# Fitting a nanobody to a SpoIIAA-like protein

A surface that mixes greasy and charged side chains poses a double problem. A binder gains by covering nonpolar groups, but each polar group it strips of water needs a new partner. Here the surface belonged to a SpoIIAA-like protein from Azospirillum, and the binder was a 116-residue nanobody.

Target sequence: MGTYSVTPTKWGLHVRMQGDLSITQRDAAIAEIAGHFNALRGKSWTSLIEFDHFQAENFRPERVVELVRLAKSCGHLRSAIVLTDWQWASTMADTMIAAGADDQVRIFVLPDWADEGCEIAMPWVLHGGAVPLVSEAA

Starting nanobody: EVQLVESGGGQVETGGSLRLSCQASGSTSSIDYMAWFRQRPGKEREFVATILVSNGRTTYGSSVKGRFTISRDNAKSTVYLQMNSLKPEDTAVYYCYAQRAVHMSWGQGTQVTVSS

All structures and outcomes were computed predictions and may not reflect real binding. Residues are numbered sequentially along each chain, not by an antibody scheme. The starting design had no reliably modelled binding position.

## Round 1

With the starting design as the baseline, Y33M/T59V/V102W lowered predicted affinity. These swaps put nonpolar side chains into all three binding loops, CDR1, CDR2 and CDR3. The binder still found no definite position, so no contact could explain the loss, and the swaps were dropped.

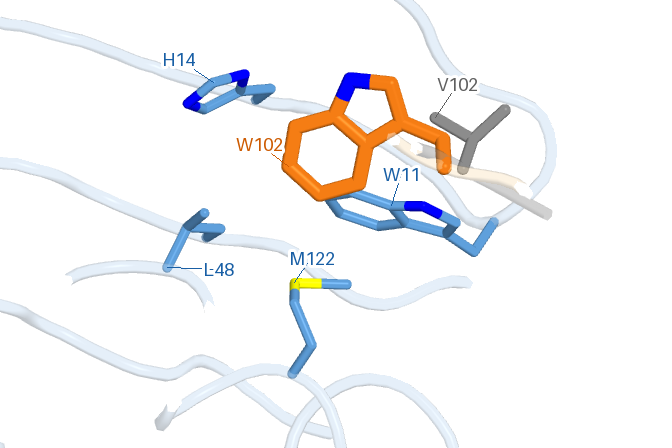
V102W near target Trp11, His14, Leu48 and Met122, with the old binder laid onto the new pose (old side chain gray, new orange, target residues blue). Only one of the repeated predictions is pictured each time, with dashes for its possible hydrogen bonds; the text counts only contacts that most of the models share.

## Round 2

Introduced into the starting design, Y33I/R57P/T58L produced a loss in predicted binding. CDR1 gave up an aromatic ring and CDR2 two polar side chains. The placement remained too uncertain to suggest a cause, and the starting design stayed.

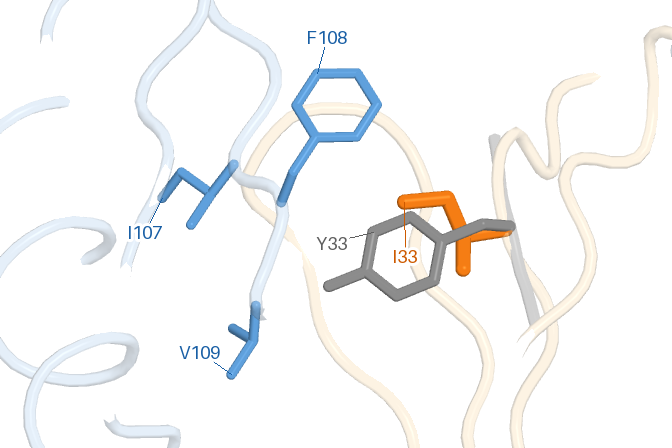
Y33I beside target Ile107, Phe108 and Val109.

## Round 3

Bearing L52Y/A101R/M104R, the binder was predicted to bind far more strongly, and a defined interface appeared. In CDR2, Tyr52 lay against target Phe108, Leu110 and Ile120 and hydrogen-bonded to the backbone of Val109. Tyrosine suits such an exposed strand, offering a ring for the greasy side chains and a hydroxyl for the backbone.

In CDR3, Arg104 formed a salt bridge with Asp94 on a target helix, hydrogen-bonded to Ser90 and touched Ala93. Arg101 rested on target Asp103 and Arg106, despite sharing the latter's charge. All three swaps were carried forward, with their separate contributions unknown.

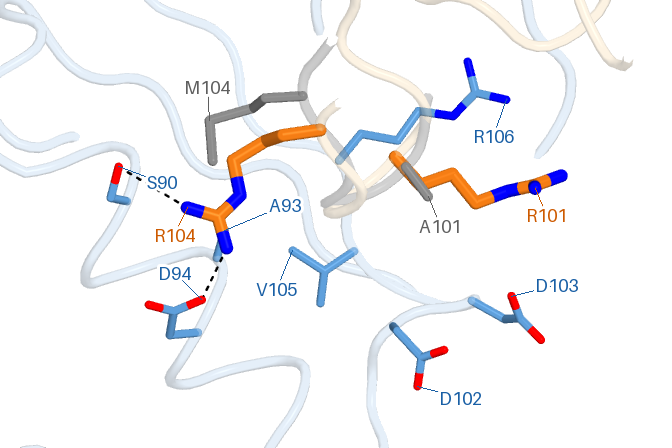
A101R/M104R among target residues including Ser90, Asp94, Asp103 and Arg106.

## Round 4

The consequence of D32N/Y33F in CDR1 was a large predicted gain, and both swaps were kept. Binder Asp32 had formed a salt bridge with target Arg106. Neutral Asn32 hydrogen-bonded to that arginine and to the backbone of Ile107, and also touched Phe108. Unlike a carboxylate, an amide can donate hydrogen bonds, which may suit a strand edge.

Binder Tyr33 had contacted only target Trp86, whereas Phe33 also reached Phe108 and Val109. Losing the hydroxyl perhaps let the ring settle among these nonpolar groups.

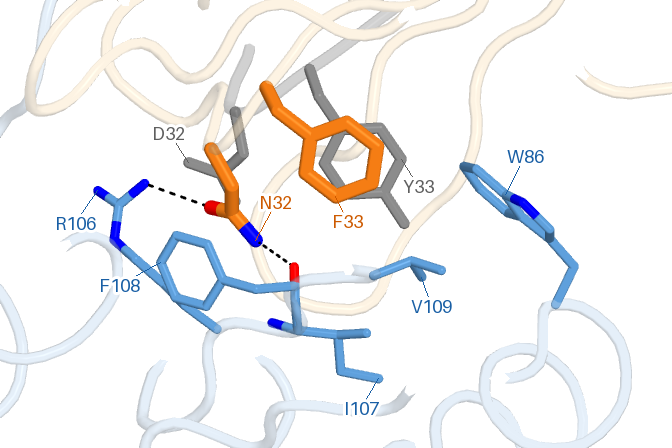
D32N/Y33F with target Trp86 and Arg106 through Val109.

## Round 5

The binder bearing S54E/N55S/Q99V/H103R was expected to engage the target more tightly than the best design so far. In CDR3, His103 had hydrogen-bonded to target Asp102. Arg103 made a salt bridge there while still lying against Ile97, a plausible source of the gain.

The pose also shifted, complicating that reading. Binder Glu54 touched target Gly129 in place of serine's hydrogen bond to the Ile120 backbone, and Ser55 remained peripheral. Val99 lacked glutamine's contact with target Ile107, and Asn32 lost its hydrogen bond to target Arg106. All four swaps were carried forward.

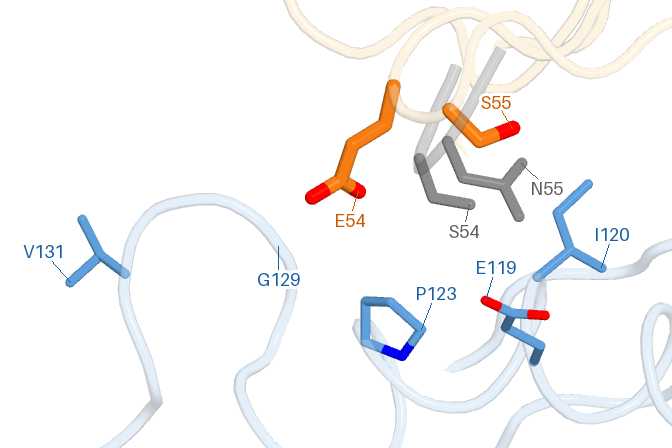
S54E/N55S near target Glu119, Ile120, Pro123, Gly129 and Val131.

## Round 6

Against the best design so far, F33T/Y52W/S55F/R103K sharply lowered predicted affinity and left no dependable pose. Threonine removed the binder's Phe33 ring from target Trp86, and tryptophan may have been unable to reproduce Tyr52's bond to the target backbone. The set was discarded.

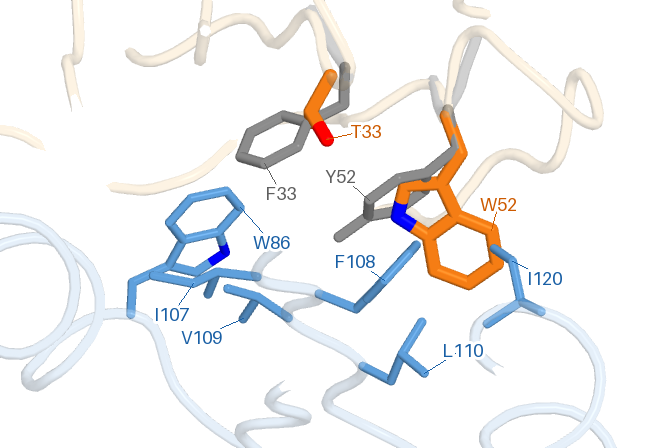
F33T/Y52W laid onto the earlier pose, beside target Trp86, Ile107 through Leu110, and Ile120.

## Round 7

Introducing S55R/R101Q/R103K produced a large loss in predicted binding. The binder adopted a different pose, with Arg55 against target Glu136 and Ala138. Gln101 only grazed target Leu133, whereas Arg101 had by then been salt-bridged to Asp103. Lys103 still paired with target Asp102 but lacked arginine's contact with Ile97. That one ion pair apparently could not preserve the arrangement, and the swaps were dropped.

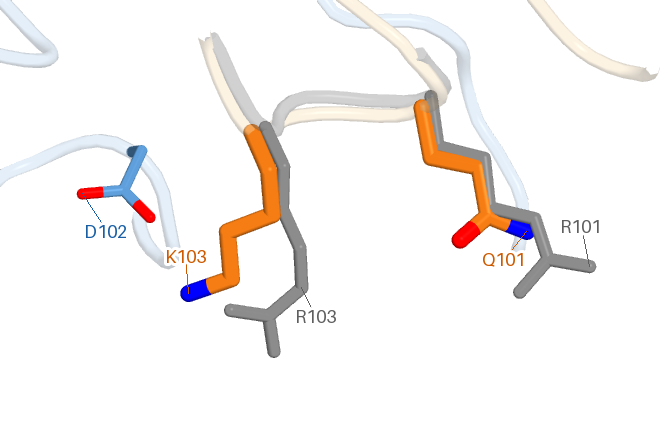
R101Q/R103K with target Asp102, the old binder laid onto the new pose.

## Round 8

Bearing N32T/S55A/R57G/V102I, the binder was predicted to bind less strongly. Its Ile102 added target Met96 and Arg106 to valine's contacts, and Ala55 settled against target Ile120. However, Gly57 nearly lost arginine's contact with Ile120, and Thr32 lacked asparagine's bond to the Ile107 backbone. These losses may have outweighed the extra packing, and nothing was kept.

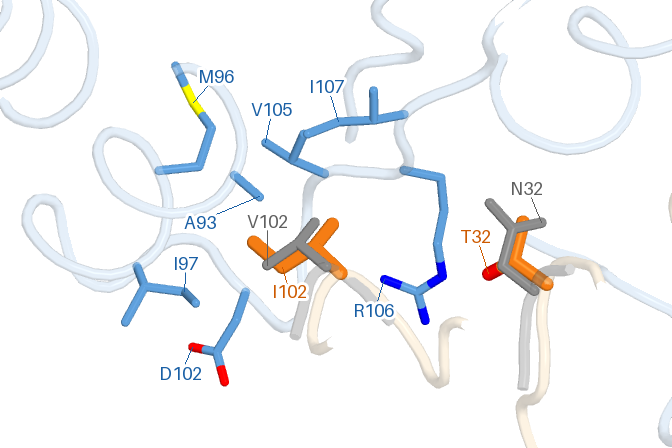
N32T/V102I with target residues including Met96, Ile97, Arg106 and Ile107.

## Round 9

For N32G/Y52K/R101S, the modelled consequence was a large loss, with no well-defined complex. The swaps removed two side chains that hydrogen-bonded to the target's strand, along with the salt bridge to its Asp103. Lysine also brought a charge to a largely nonpolar patch. Any of these could have mattered, and the set was rejected.

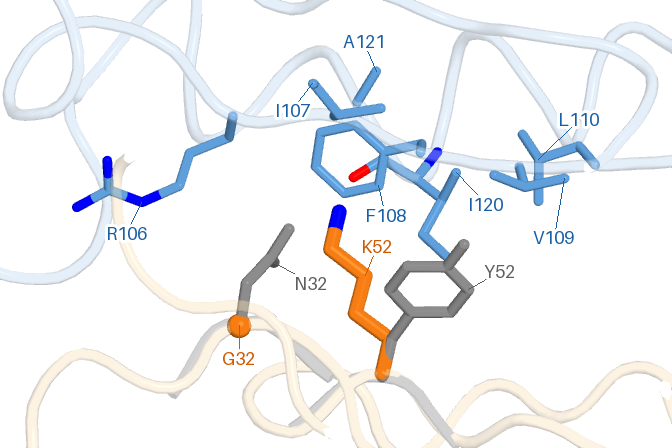
N32G/Y52K laid onto the earlier pose, near target Arg106 through Leu110, Ile120 and Ala121.

## Round 10

The binder bearing F33W/Y97R was expected to engage the target far less tightly, and its placement became uncertain. Binder Phe33 and Tyr97 had both pressed against target Trp86. Enlarging one ring and replacing the other with a charge probably spoiled that fit, so neither swap was kept.

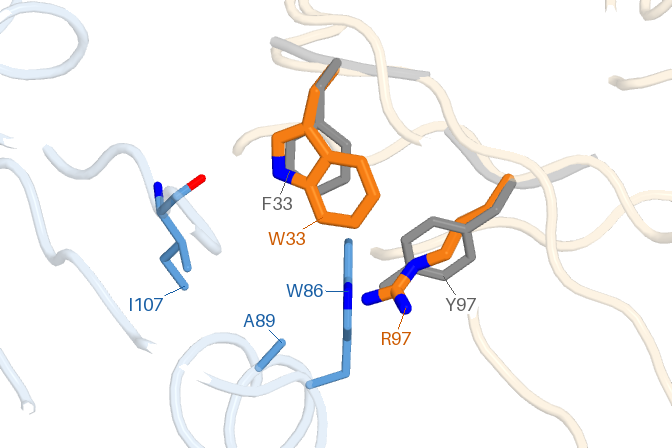
F33W/Y97R laid onto the earlier pose, with target Trp86, Ala89 and Ile107.

## Round 11

S29F/V53F kept predicted affinity at about the level of the best design so far. Neither position, in CDR1 and CDR2 respectively, made lasting contact with the target before or after. The new rings apparently had nothing to cover and were not retained.

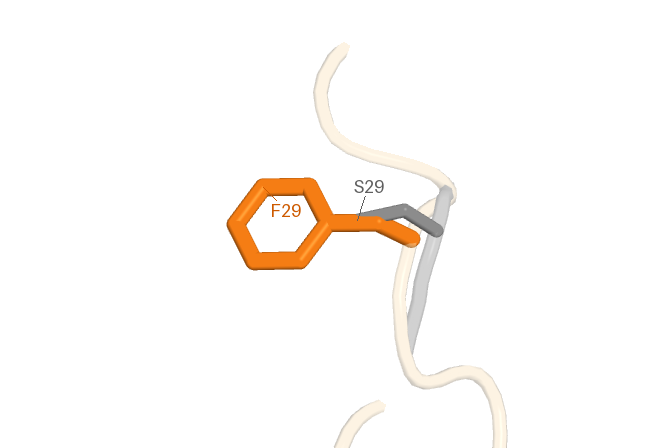
S29F, with no target residue close enough to be drawn.

## Round 12

Introduced into the best design so far, Y52L/S55N/R104I produced a large predicted loss and no reliable pose. Leu52 could not hydrogen-bond through its side chain to target Val109, nor could Ile104 pair with target Asp94. Greasy bulk seemed a poor substitute for those interactions, and the swaps were dropped.

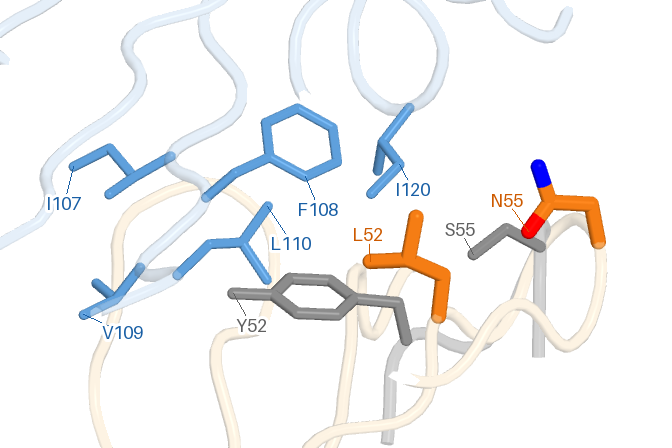
Y52L/S55N near target Ile107 through Leu110 and Ile120.

## Round 13

Bearing R57N/R101N/R103Y, the binder was predicted to bind far less strongly. Its Asn57 still touched target Ile120. Asn101 hydrogen-bonded to target Arg106 and the backbones of Asp102 and Ile107, while Tyr103 hydrogen-bonded to Asp102. Yet the salt bridges to Asp102 and Asp103 were gone, suggesting that this acidic loop preferred positive charge to neutral partners. The set was discarded.

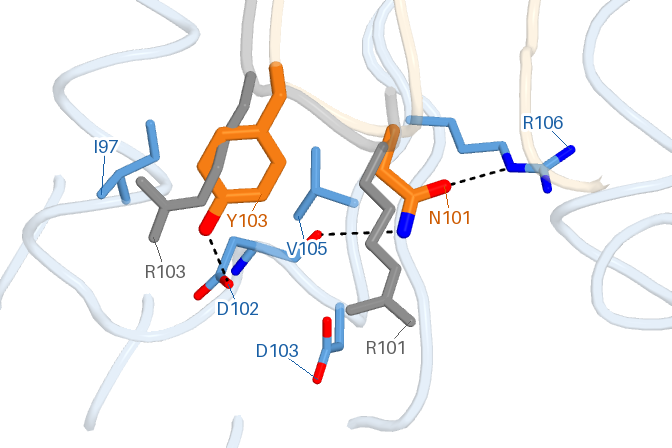
R101N/R103Y with target Ile97, Asp102, Asp103, Val105 and Arg106.

## Round 14

The computed consequence of R57I/R101G was a large loss. Binder Ile57 maintained contact with target Ile120, but Gly101 merely brushed the target and could not pair with Asp103. Binder Tyr97 also left target Trp86. Removing the repulsion from target Arg106 apparently did not compensate, and neither swap was kept.

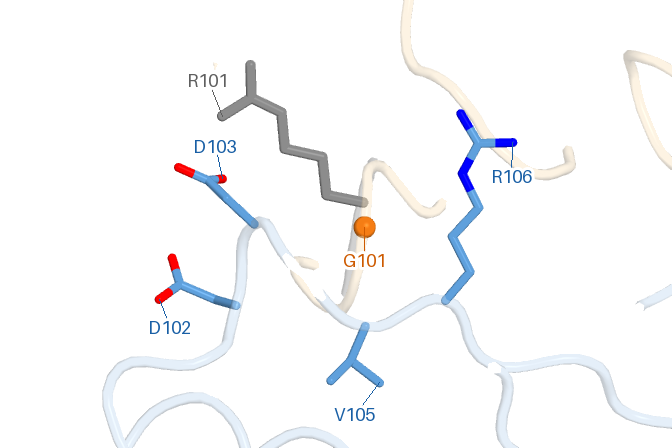
R101G beside target Asp102, Asp103, Val105 and Arg106.

## Round 15

The binder bearing T50E/E54R/R57H/T59S was expected to engage the target far less tightly, with no trustworthy pose. These CDR2 swaps introduced an acid near target Trp86, reversed the charge beside Gly129, and shortened side chains touching Ile120 and Pro111. The contacts singled out no cause, and the set was dropped.

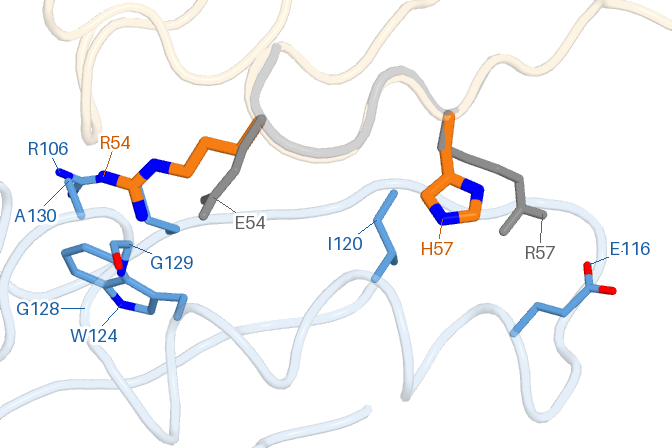
E54R/R57H laid onto the earlier pose, near target residues including Glu116, Ile120 and Gly129.

## The resulting design

The best design overall came from round 5 and combined the swaps of rounds 3, 4 and 5. It had a confidently modelled interface and far stronger predicted binding than the start.

Its sequence: EVQLVESGGGQVETGGSLRLSCQASGSTSSINFMAWFRQRPGKEREFVATIYVESGRTTYGSSVKGRFTISRDNAKSTVYLQMNSLKPEDTAVYYCYAVRRVRRSWGQGTQVTVSS

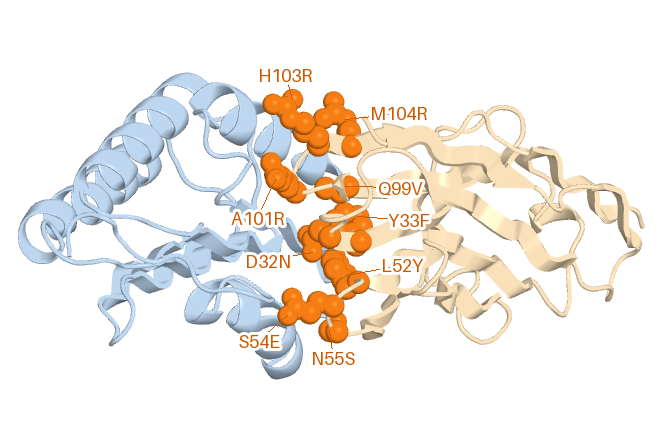
The whole complex, target pale blue and binder pale orange, with side chains that differ from the start as orange spheres.

## What the target wanted

No swap was tested alone, so preferences at single positions remain inferences. The predictions favored aromatic rings around target Trp86, supplied by binder Phe33, Tyr97 and framework Phe37 and Phe47. Along the target strand, they favored side chains able to both pack and hydrogen-bond to backbone: Asn32 at Ile107 and Tyr52 at Val109.

In CDR3, they favored arginines at 101, 103 and 104, facing target Asp103, Asp102 and Asp94 respectively. Among them, nonpolar Val102 nestled against target Ala93, Ile97, Val105 and Ile107. In CDR2, Arg57 and Thr59 covered target Ile120 and Pro111.

The predictions argued against neutralizing the CDR3 arginines, replacing Asn32 or Tyr52, and adding bulk or charge around target Trp86. Aromatic rings at binder positions 29 and 53, out of the target's reach, brought no predicted benefit.